Substitutions in a nanobody designed against a response regulator receiver

The starting design was a 125-residue nanobody (VHH) that sat, mainly through its CDR3 loop, against helices and an adjoining loop of a response regulator receiver from Desulfurispirillum indicum. All structures and binding changes described here were predicted by computation, and none was observed experimentally.

Target sequence: MEVEEILKNKSVLIVEDEPLTRQMLARILSFRVGEVIVAANGKEGLELFHSRNPDIILSDLEMPVMNGADMIRAIRQVSPDKPIVVITAFDDDEHLACEADCVLVKPIFKKELLGVLAAVAQKL

Starting binder sequence: QVQLVESGGGSVQAGGSLRLSCAASGSFFLIQVMGWFRQAPGKEREGVAALITSDGRTYYADSVKGRFTVSLDNAKNTVYLQMNSLKPEDTALYYCAADEMELEDPLDPDEYDYWGQGTQVTVSA

In silico complex, binder last:
């Protein structure tokens, strides 16, 4: 099944504190997914997870206010199977041990990001 | 959003030169890669040259290497394709393309989200 066909009816919550990166991810995904929801930190991300019930969560780990690891742990307490993809600058054991379904280490290619999102979406 | 406008196409005799321009408007500072593509009648669109905006790395198709040069003018948000030693086989509709994200293959047209409308280059024998 093509990546485009898998994603076109999915909603994705993007959690990213850097505004330019957040806008870039939102634009890239808006060409492919049914709905893009954005949050600037883990607290907003958790609130939108509860209120909007996105199909997929795409999050950075290194964020102020509430980091991505803490947000993911909170989500897992409520929704153990929610598809979560993490983007991080670090490949150390702490980041690799987070409770996400997939961890992407920067720099990432667009094709890799979209492929991973489609893969986790197919398990819905 | 980003919009791309190509210019500089035209007719030239074999051995001649042309310089294509691709002016980007909108949020150019978000663009990570720009590429030039071409499509001759009856053929598939193919990558010609590409440039990574952050560090200046360049990529060229084998058929144009040594003859074409891609360059960036950051002050004008414009990418150029200098085409030297033109051959009749270079005749095609040339497109500018751009993307906001790092690409696995900068010469693969299927990876680019933003496209210009194209400018015609015709090289007569």
């Amino acid at each position: 099944m093509e990546v485009e066909e898998i994603l076109k009816n999915k909603s994705v919550l993007i959690v990213e504190d850097e505004p330019l990166t957040r806008q870039m991810l939102a634009r890239i995904l808006s060409f492919r997914v049914g709905e893009v929801i954005v949050a600037a930190n883990g607290k907003e991300g958790l609130e939108l997870f509860h209120s909007r019930n996105p199909d997929i969560i795409l999050s950075d780990l290194e964020m102020p206010v509430m980091n991505g690891a803490d947000m993911i742990r909170a989500i897992r307490q409520v929704s153990p199977d929610k598809p979560i993809v993490v983007i991080t600058a670090f490949d150390d054991d702490e980041h690799l041990a987070c409770e996400a379904d997939c961890v992407l280490v920067k720099p990432i290619f667009k094709k890799e990001l979209l492929g991973v999102l489609a893969a986790v979406a197919q398990k819905l | 959003q980003v919009q791309l406008v190509e210019s500089g196409g035209g007719s030239v005799q074999a051995g001649g030169s042309l310089r294509l321009s691709c002016a980007a408007s909108g949020s150019f500072f978000l663009i990570q890669v720009m590429g030039w593509f071409r499509q001759a009648p009856g053929k598939e669109r193919e990558g010609v040259a590409a440039l990574i905006t952050s560090d200046g790395r360049t990529y060229y198709a084998d058929s144009v290497k040594g003859r074409f040069t891609v360059s960036l003018d950051n002050a004008k948000n414009t990418v150029y394709l200098q085409m030297n030693s033109l051959k009749p086989e270079d005749t095609a509709l040339y497109y500018c393309a751009a993307d906001e994200m790092e690409l696995e293959d900068p010469l693969d047209p299927d990876e680019y989200d933003y496209w210009g409308q194209g400018t015609q280059v015709t090289v007569s024998a």

Residues are numbered sequentially along each chain, not by an antibody scheme. Binder Asp99 and Asp113 formed salt bridges with target Lys110, and Asp113 also paired with target Arg32 and lay against target Phe31. Binder Met101 rested among target Ile28, Ile108 and Lys110, while binder residues 102 to 104 ran alongside target Phe109 and Lys110. Binder Glu111 made a backbone hydrogen bond to the same lysine, and binder Gln1 and Glu100 met target Arg27.

Trial 1. The starting design, serving as the first reference, received p.Phe29Ile, p.Glu102Gly and p.Tyr114Arg. In CDR1, Phe29 had grazed target Leu20. In CDR3, Tyr114 had grazed target Arg27 and Phe31, while Glu102 had leaned on target Phe109 and shared a backbone hydrogen bond with target Lys110. The sequence containing these substitutions was predicted to bind more loosely and was dropped. No reliable pose emerged. Glycine may have made CDR3 too flexible, but its effect was not isolated.

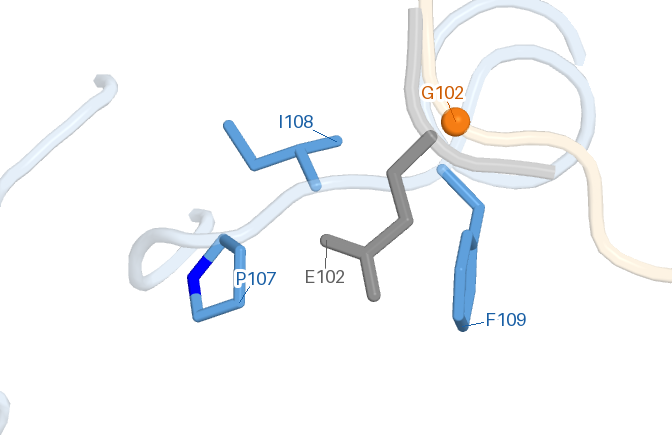
The p.Glu102Gly site, with the old side chain in gray, the new residue in orange, and target Pro107, Ile108 and Phe109 in blue. Each close-up shows one of several predicted models, with close polar atoms joined by dashes; only those that persist from model to model count as bonds in the text.

Trial 2. The single substitution p.Glu102Pro replaced the same glutamate beside target Phe109 and Lys110. Put simply, it made the binder stick more tightly in the prediction, and the variant became the reference. Proline kept both the packing and the backbone hydrogen bond, while binder Met101 gained contact with target Met24 and binder Glu104 with target Lys111. Because its ring restricts the backbone, proline may have held CDR3 in a shape suited to this surface.

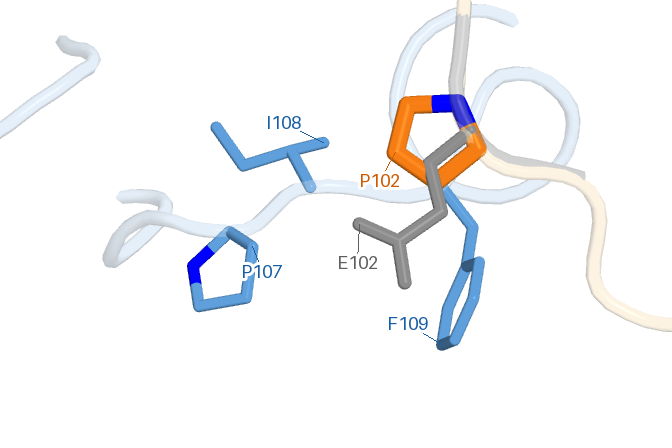
The p.Glu102Pro site with target Pro107, Ile108 and Phe109.

Trial 3. The substitution p.Met34Phe changed a CDR1 residue that had no lasting contact with the target. The model indicated a stronger interface, and the substitution was carried forward. Phe34 also stayed off the target, but binder Tyr114 now settled against target Phe31. Position 34 usually points into the nanobody core, so the larger ring may have acted indirectly by adjusting how the loops were supported.

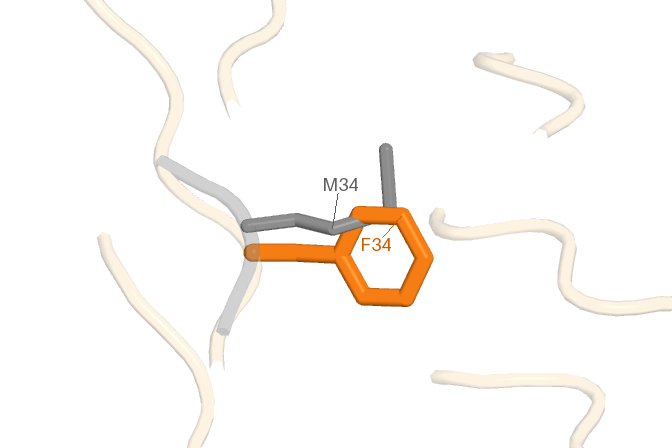
The p.Met34Phe site, with no target residue near enough to be drawn.

Trial 4. This trial combined p.Gly56Arg, p.Glu100Leu and p.Glu104Asp. Gly56 in CDR2 had no steady partner on the target. In the reference, Glu100 touched target Met24 and formed a salt bridge with target Arg27, and Glu104 lay against target Phe109 and Lys111. The predicted effect was to leave binding about as it was, so the reference stood. Leu100 packed against target Met24, Arg27 and Ile28, and binder Leu30 reached target Gln23. The shorter Asp104 kept only target Lys111, and Arg56 remained unengaged. Added nonpolar packing may have offset the lost contacts.

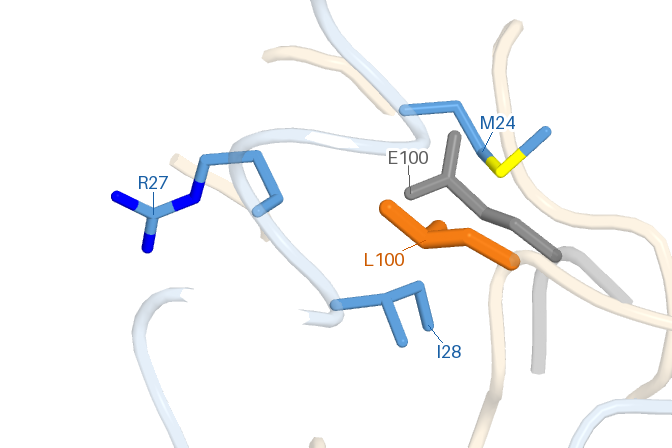
The p.Glu100Leu site with target Met24, Arg27 and Ile28.

Trial 5. At the end of CDR3, p.Tyr114Leu replaced the ring resting on target Phe31. With this substitution, predicted binding held steady, and the reference was kept. Leu114 made no persistent target contact, while binder Phe29 picked up target Thr21. The contact between the two aromatic rings therefore seemed dispensable, or at least easily compensated.

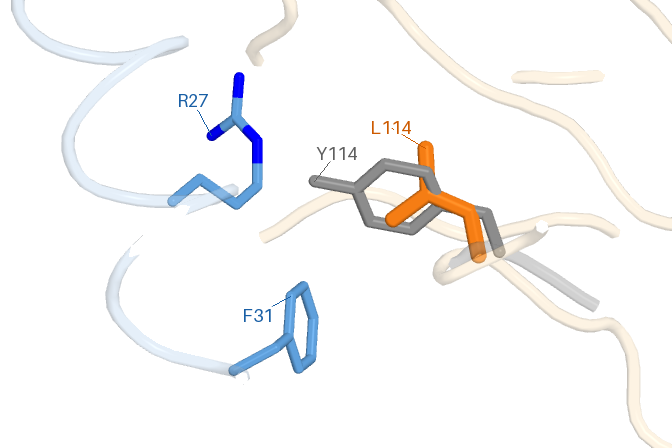
The p.Tyr114Leu site with target Arg27 and Phe31.

Trial 6. Here p.Glu100Leu was made alone, removing the glutamate that touched target Met24 and paired with target Arg27. The binder ended up binding about as well as before in the model, and the change was not retained. Leucine lay against target Arg27 and Ile28, binder Ser27 gained a hydrogen bond to that arginine, and binder Leu30 met target Gln23. The salt bridge was apparently exchanged for interactions of similar value.

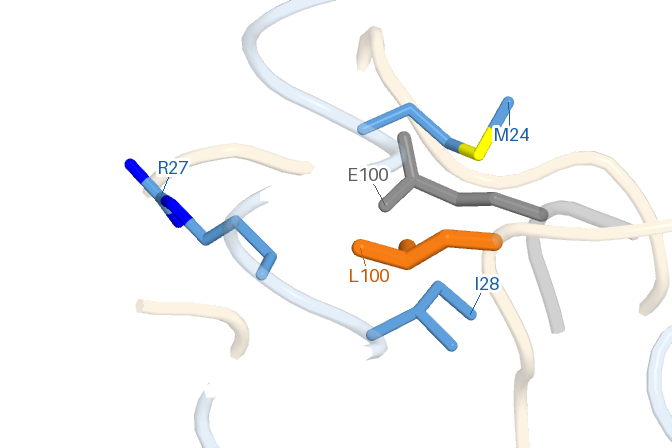
The lone p.Glu100Leu substitution with target Met24, Arg27 and Ile28.

Trial 7. The substitutions were p.Phe28Tyr, p.Asp99Ser and p.Leu103Phe. Phe28 in CDR1 had only brushed target Arg27, whereas Asp99 and Leu103 had both packed against target Lys110, with Asp99 also pairing with its charge. The resulting sequence was predicted to bind far more loosely and was rejected. It could not be placed on the target with confidence. Loss of the salt bridge or crowding by the new phenylalanine could have disturbed the site around the lysine, but the trial did not separate these possibilities.

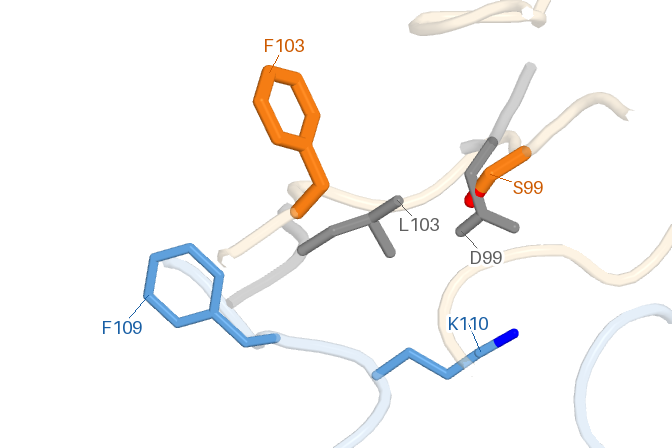
The p.Leu103Phe and p.Asp99Ser sites with target Phe109 and Lys110.

Trial 8. Three aromatic positions were changed by p.Phe28Glu, p.Phe29Trp and p.Tyr112Asp. Phe29 by now lay against target Leu20 and Met24, while Phe28 and Tyr112 made glancing contact with target Arg27 and Lys110, respectively. In short, the modelled binder stuck much less tightly, and the reference stayed. There was no dependable pose to inspect. Tryptophan may have been too bulky, or replacing two rings with acids may have unsettled the binder's own loops.

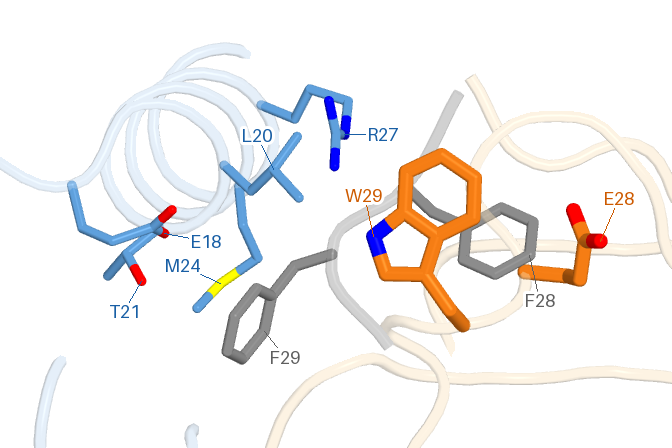
The p.Phe29Trp and p.Phe28Glu sites, laid onto the earlier design's pose, with target Glu18, Leu20, Thr21, Met24 and Arg27.

Trial 9. The substitution p.Phe29Leu put a smaller hydrophobic residue in place of the ring against target Leu20 and Met24. The model left the interface about as strong as before, and the variant was not adopted. Leu29 touched target Leu20, Gln23, Met24 and Arg27. That arginine also gained a backbone hydrogen bond with binder Ser27 and packing from binder Glu100, but binder Met101 lost target Met24. An aliphatic side chain seemed sufficient here, although its wider contacts brought no net benefit.

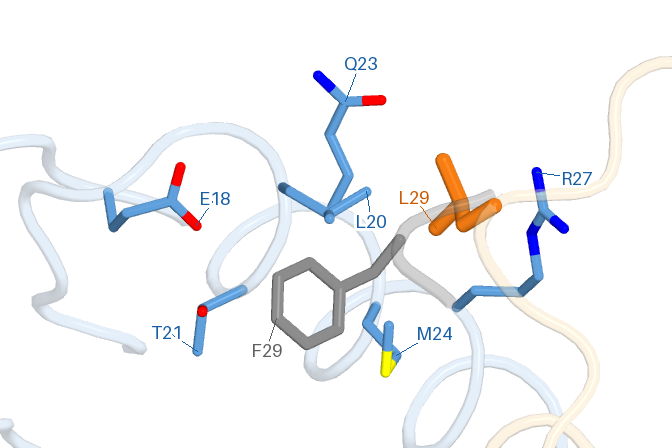
The p.Phe29Leu site with target residues including Leu20, Gln23, Met24 and Arg27.

Trial 10. Three CDR3 acids were replaced through p.Glu100Gly, p.Asp108Tyr and p.Asp113Gly. Glu100 had engaged target Met24 and Arg27, Asp108 had skimmed target Lys111, and Asp113 had bridged target Arg32 and Lys110 beside Phe31. Their computed effect on binding was to weaken it greatly, and they were discarded. The bound arrangement was uncertain. Removing negative charge opposite a basic surface was a plausible cause, as was the flexibility of two new glycines.

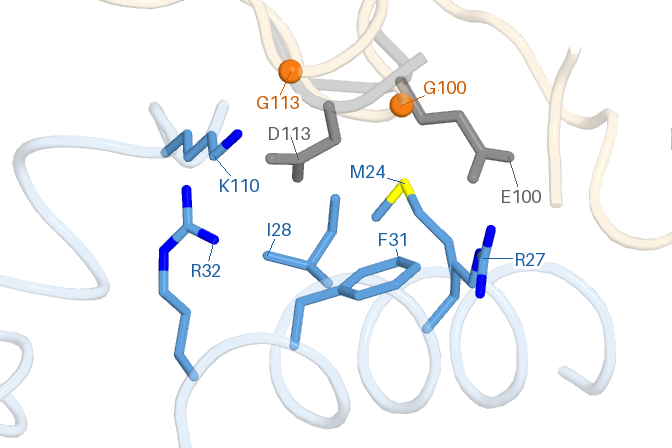
The p.Asp113Gly and p.Glu100Gly sites with target Met24, Arg27, Ile28, Phe31, Arg32 and Lys110.

Trial 11. The substitution p.Asp113Asn exchanged the acid contacting target Phe31, Arg32 and Lys110 for a neutral amide of similar size. With it, predicted binding weakened sharply, and the reference was unchanged. Asn113 still rested on target Phe31 and hydrogen-bonded to target Lys110, but both salt bridges were gone. Binder Met101 also lost target Met24, and a new salt bridge from binder Asp108 to target Lys111 did not make up the difference. Since shape was nearly preserved, the charge at position 113 was probably what mattered.

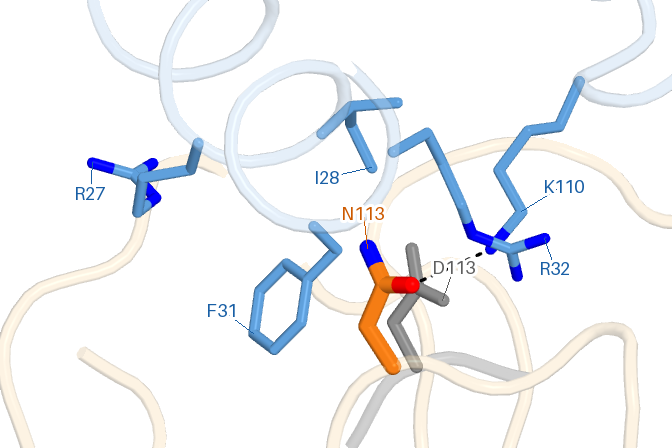
The p.Asp113Asn site with target Arg27, Ile28, Phe31, Arg32 and Lys110.

Trial 12. The substitution p.Tyr112Phe removed the hydroxyl from a CDR3 residue in marginal contact with target Lys110. The binder ended up with about the same predicted affinity, and tyrosine was kept. Phe112 touched the lysine just as lightly, suggesting that the hydroxyl contributed little.

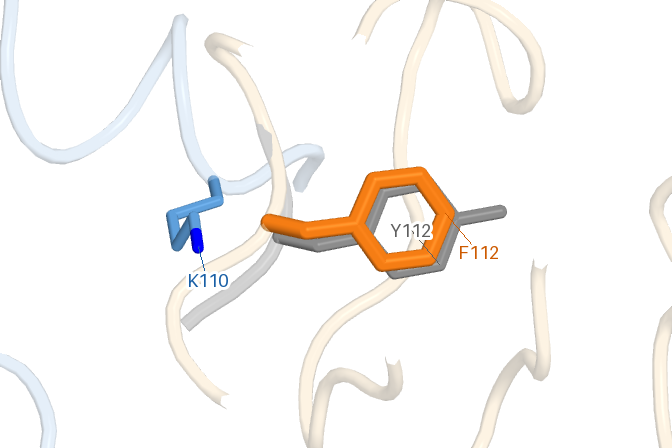
The p.Tyr112Phe site with target Lys110.

Trial 13. On its own, p.Asp113Gly deleted the side chain that lay on target Phe31 and paired with target Arg32 and Lys110. The sequence containing it was computed to bind far more loosely and was set aside. No trustworthy pose was obtained. The result agreed with a need for the carboxylate and showed that this substitution could cause a large predicted loss without its companions from trial 10.

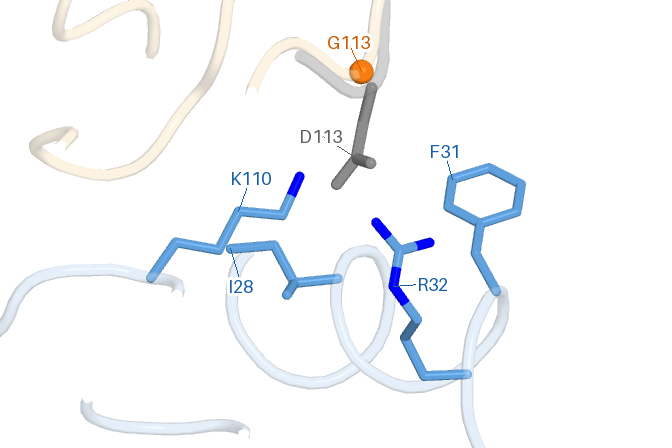
The p.Asp113Gly site with target Ile28, Phe31, Arg32 and Lys110.

Trial 14. CDR3 received p.Glu100Ala, p.Pro102Val and p.Leu103Val. Glu100 had contacted target Met24 and Arg27, Pro102 target Phe109 and the Lys110 backbone, and Leu103 the same lysine. Put simply, the binder was expected to stick far less tightly, and the reference remained. The model found no convincing placement. Shorter side chains at 100 and 103 may have left gaps while the loss of proline relaxed the loop, but no single substitution could be blamed.

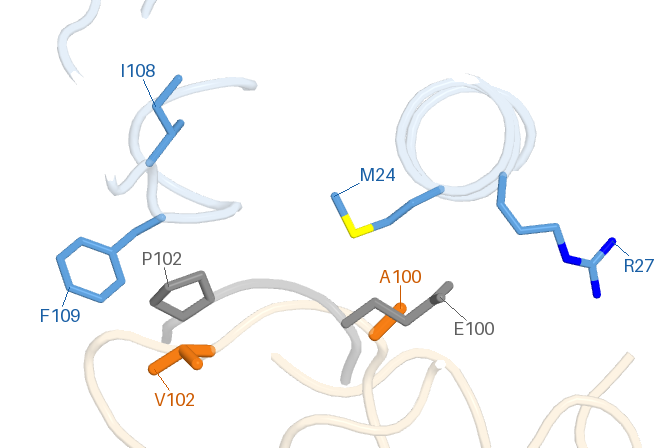
The p.Pro102Val and p.Glu100Ala sites with target Met24, Arg27, Ile108 and Phe109.

Trial 15. This trial joined p.Gln32His in CDR1 and p.Asp55Ser in CDR2 with p.Glu100Leu. Of the original residues, only Glu100 had steady contacts, with target Met24 and Arg27. According to the model, the combination strengthened the interface, and it became the reference. Leu100 nestled against target Met24, Arg27 and Ile28, and binder Ser27 hydrogen-bonded to target Arg27, while neither His32 nor Ser55 engaged the target. Similar contacts had appeared without benefit in trials 4 and 6, so they did not explain the gain, which could be credited only to the combination.

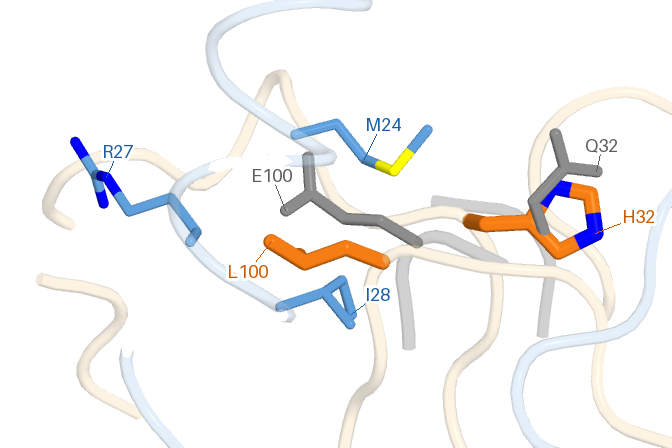
The p.Glu100Leu and p.Gln32His sites with target Met24, Arg27 and Ile28.

Trial 16. The substitution p.Glu104Asp shortened the acid lying against target Phe109 and Lys111. Its modelled effect was to leave binding essentially as it was, and it was not carried forward. Asp104 kept only the lysine contact, while binder Glu111 gained a salt bridge with target Lys111. The lost packing was presumably minor or balanced by the new pairing.

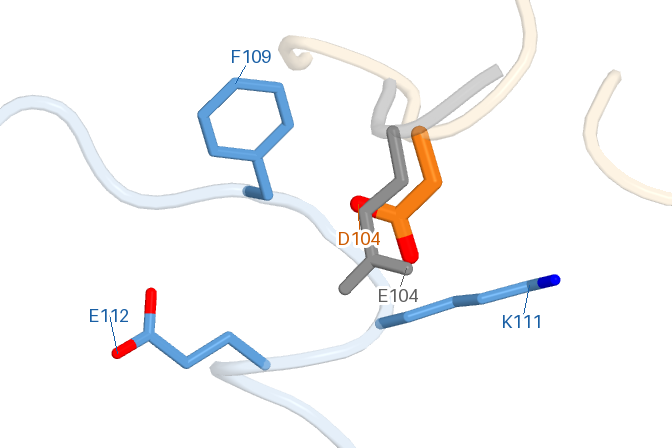
The p.Glu104Asp site with target Phe109, Lys111 and Glu112.

Trial 17. The substitutions were p.Ser27Ala, p.Asp99Gln and p.Glu104Gly. Binder Ser27 had hydrogen-bonded to target Arg27, Asp99 had paired with target Lys110, and Glu104 had touched target Phe109 and Lys111. With these changes, predicted binding weakened greatly, and the reference was retained. The new contacts could not be determined reliably. As in trial 7, a large loss accompanied removal of the charge at position 99, which suggested a role for that salt bridge without isolating it.

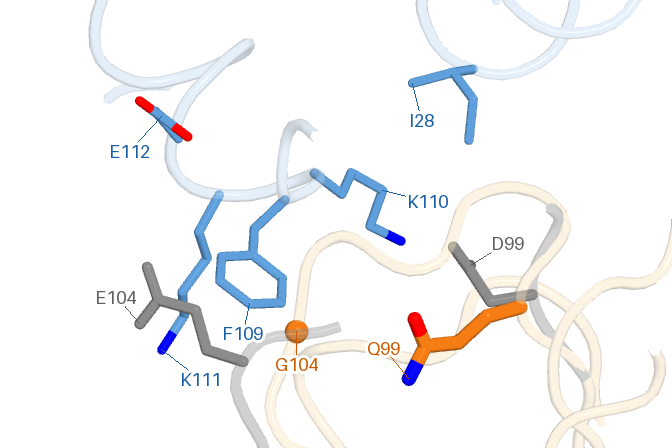
The p.Glu104Gly and p.Asp99Gln sites, laid onto the earlier design's pose, with target Ile28, Phe109, Lys110, Lys111 and Glu112.

The best design overall came from trial 15 and carried p.Gln32His, p.Met34Phe, p.Asp55Ser, p.Glu100Leu and p.Glu102Pro. It was predicted to bind far better than the starting design, and its interface was modelled with moderate confidence.

Final binder sequence: QVQLVESGGGSVQAGGSLRLSCAASGSFFLIHVFGWFRQAPGKEREGVAALITSSGRTYYADSVKGRFTVSLDNAKNTVYLQMNSLKPEDTALYYCAADLMPLEDPLDPDEYDYWGQGTQVTVSA

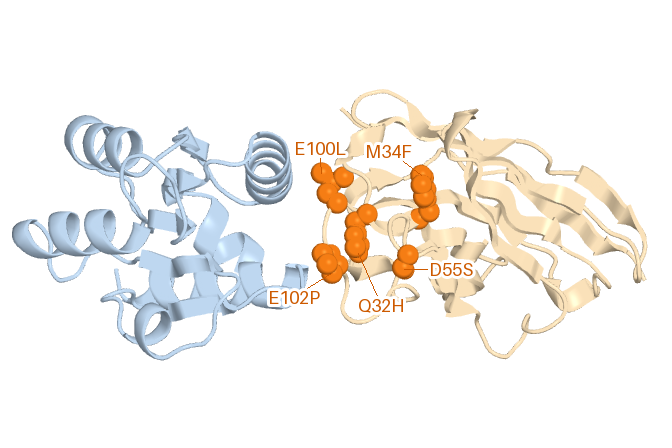
The whole final complex, with the target in pale blue, the binder in pale orange, and side chains that differ from the start as orange spheres.

The predictions favored a binder whose CDR3 surrounded target Lys110 with negative charge and close packing. The clearest requirement was an acid at binder position 113, where aspartate bridged target Arg32 and Lys110. Binder Asp99 and Leu103 also appeared worth preserving, although each was changed only alongside other residues. Proline was preferred at binder position 102, against target Phe109, and phenylalanine at position 34, away from the interface. Binder Leu100 and Met101 covered the nonpolar patch around target Met24 and Ile28, but leucine was part of a gain only together with binder His32 and Ser55, and Met101 was never varied.

The edges of the interface were more permissive, accepting leucine at binder position 29 or 114, aspartate at 104 and phenylalanine at 112 with little predicted change. The predictions argued against neutralizing or removing the side chain of binder Asp113, and against the combinations that stripped acids from CDR3, trimmed its central side chains along with the proline, or replaced the aromatic residues at binder positions 28, 29 and 112 together.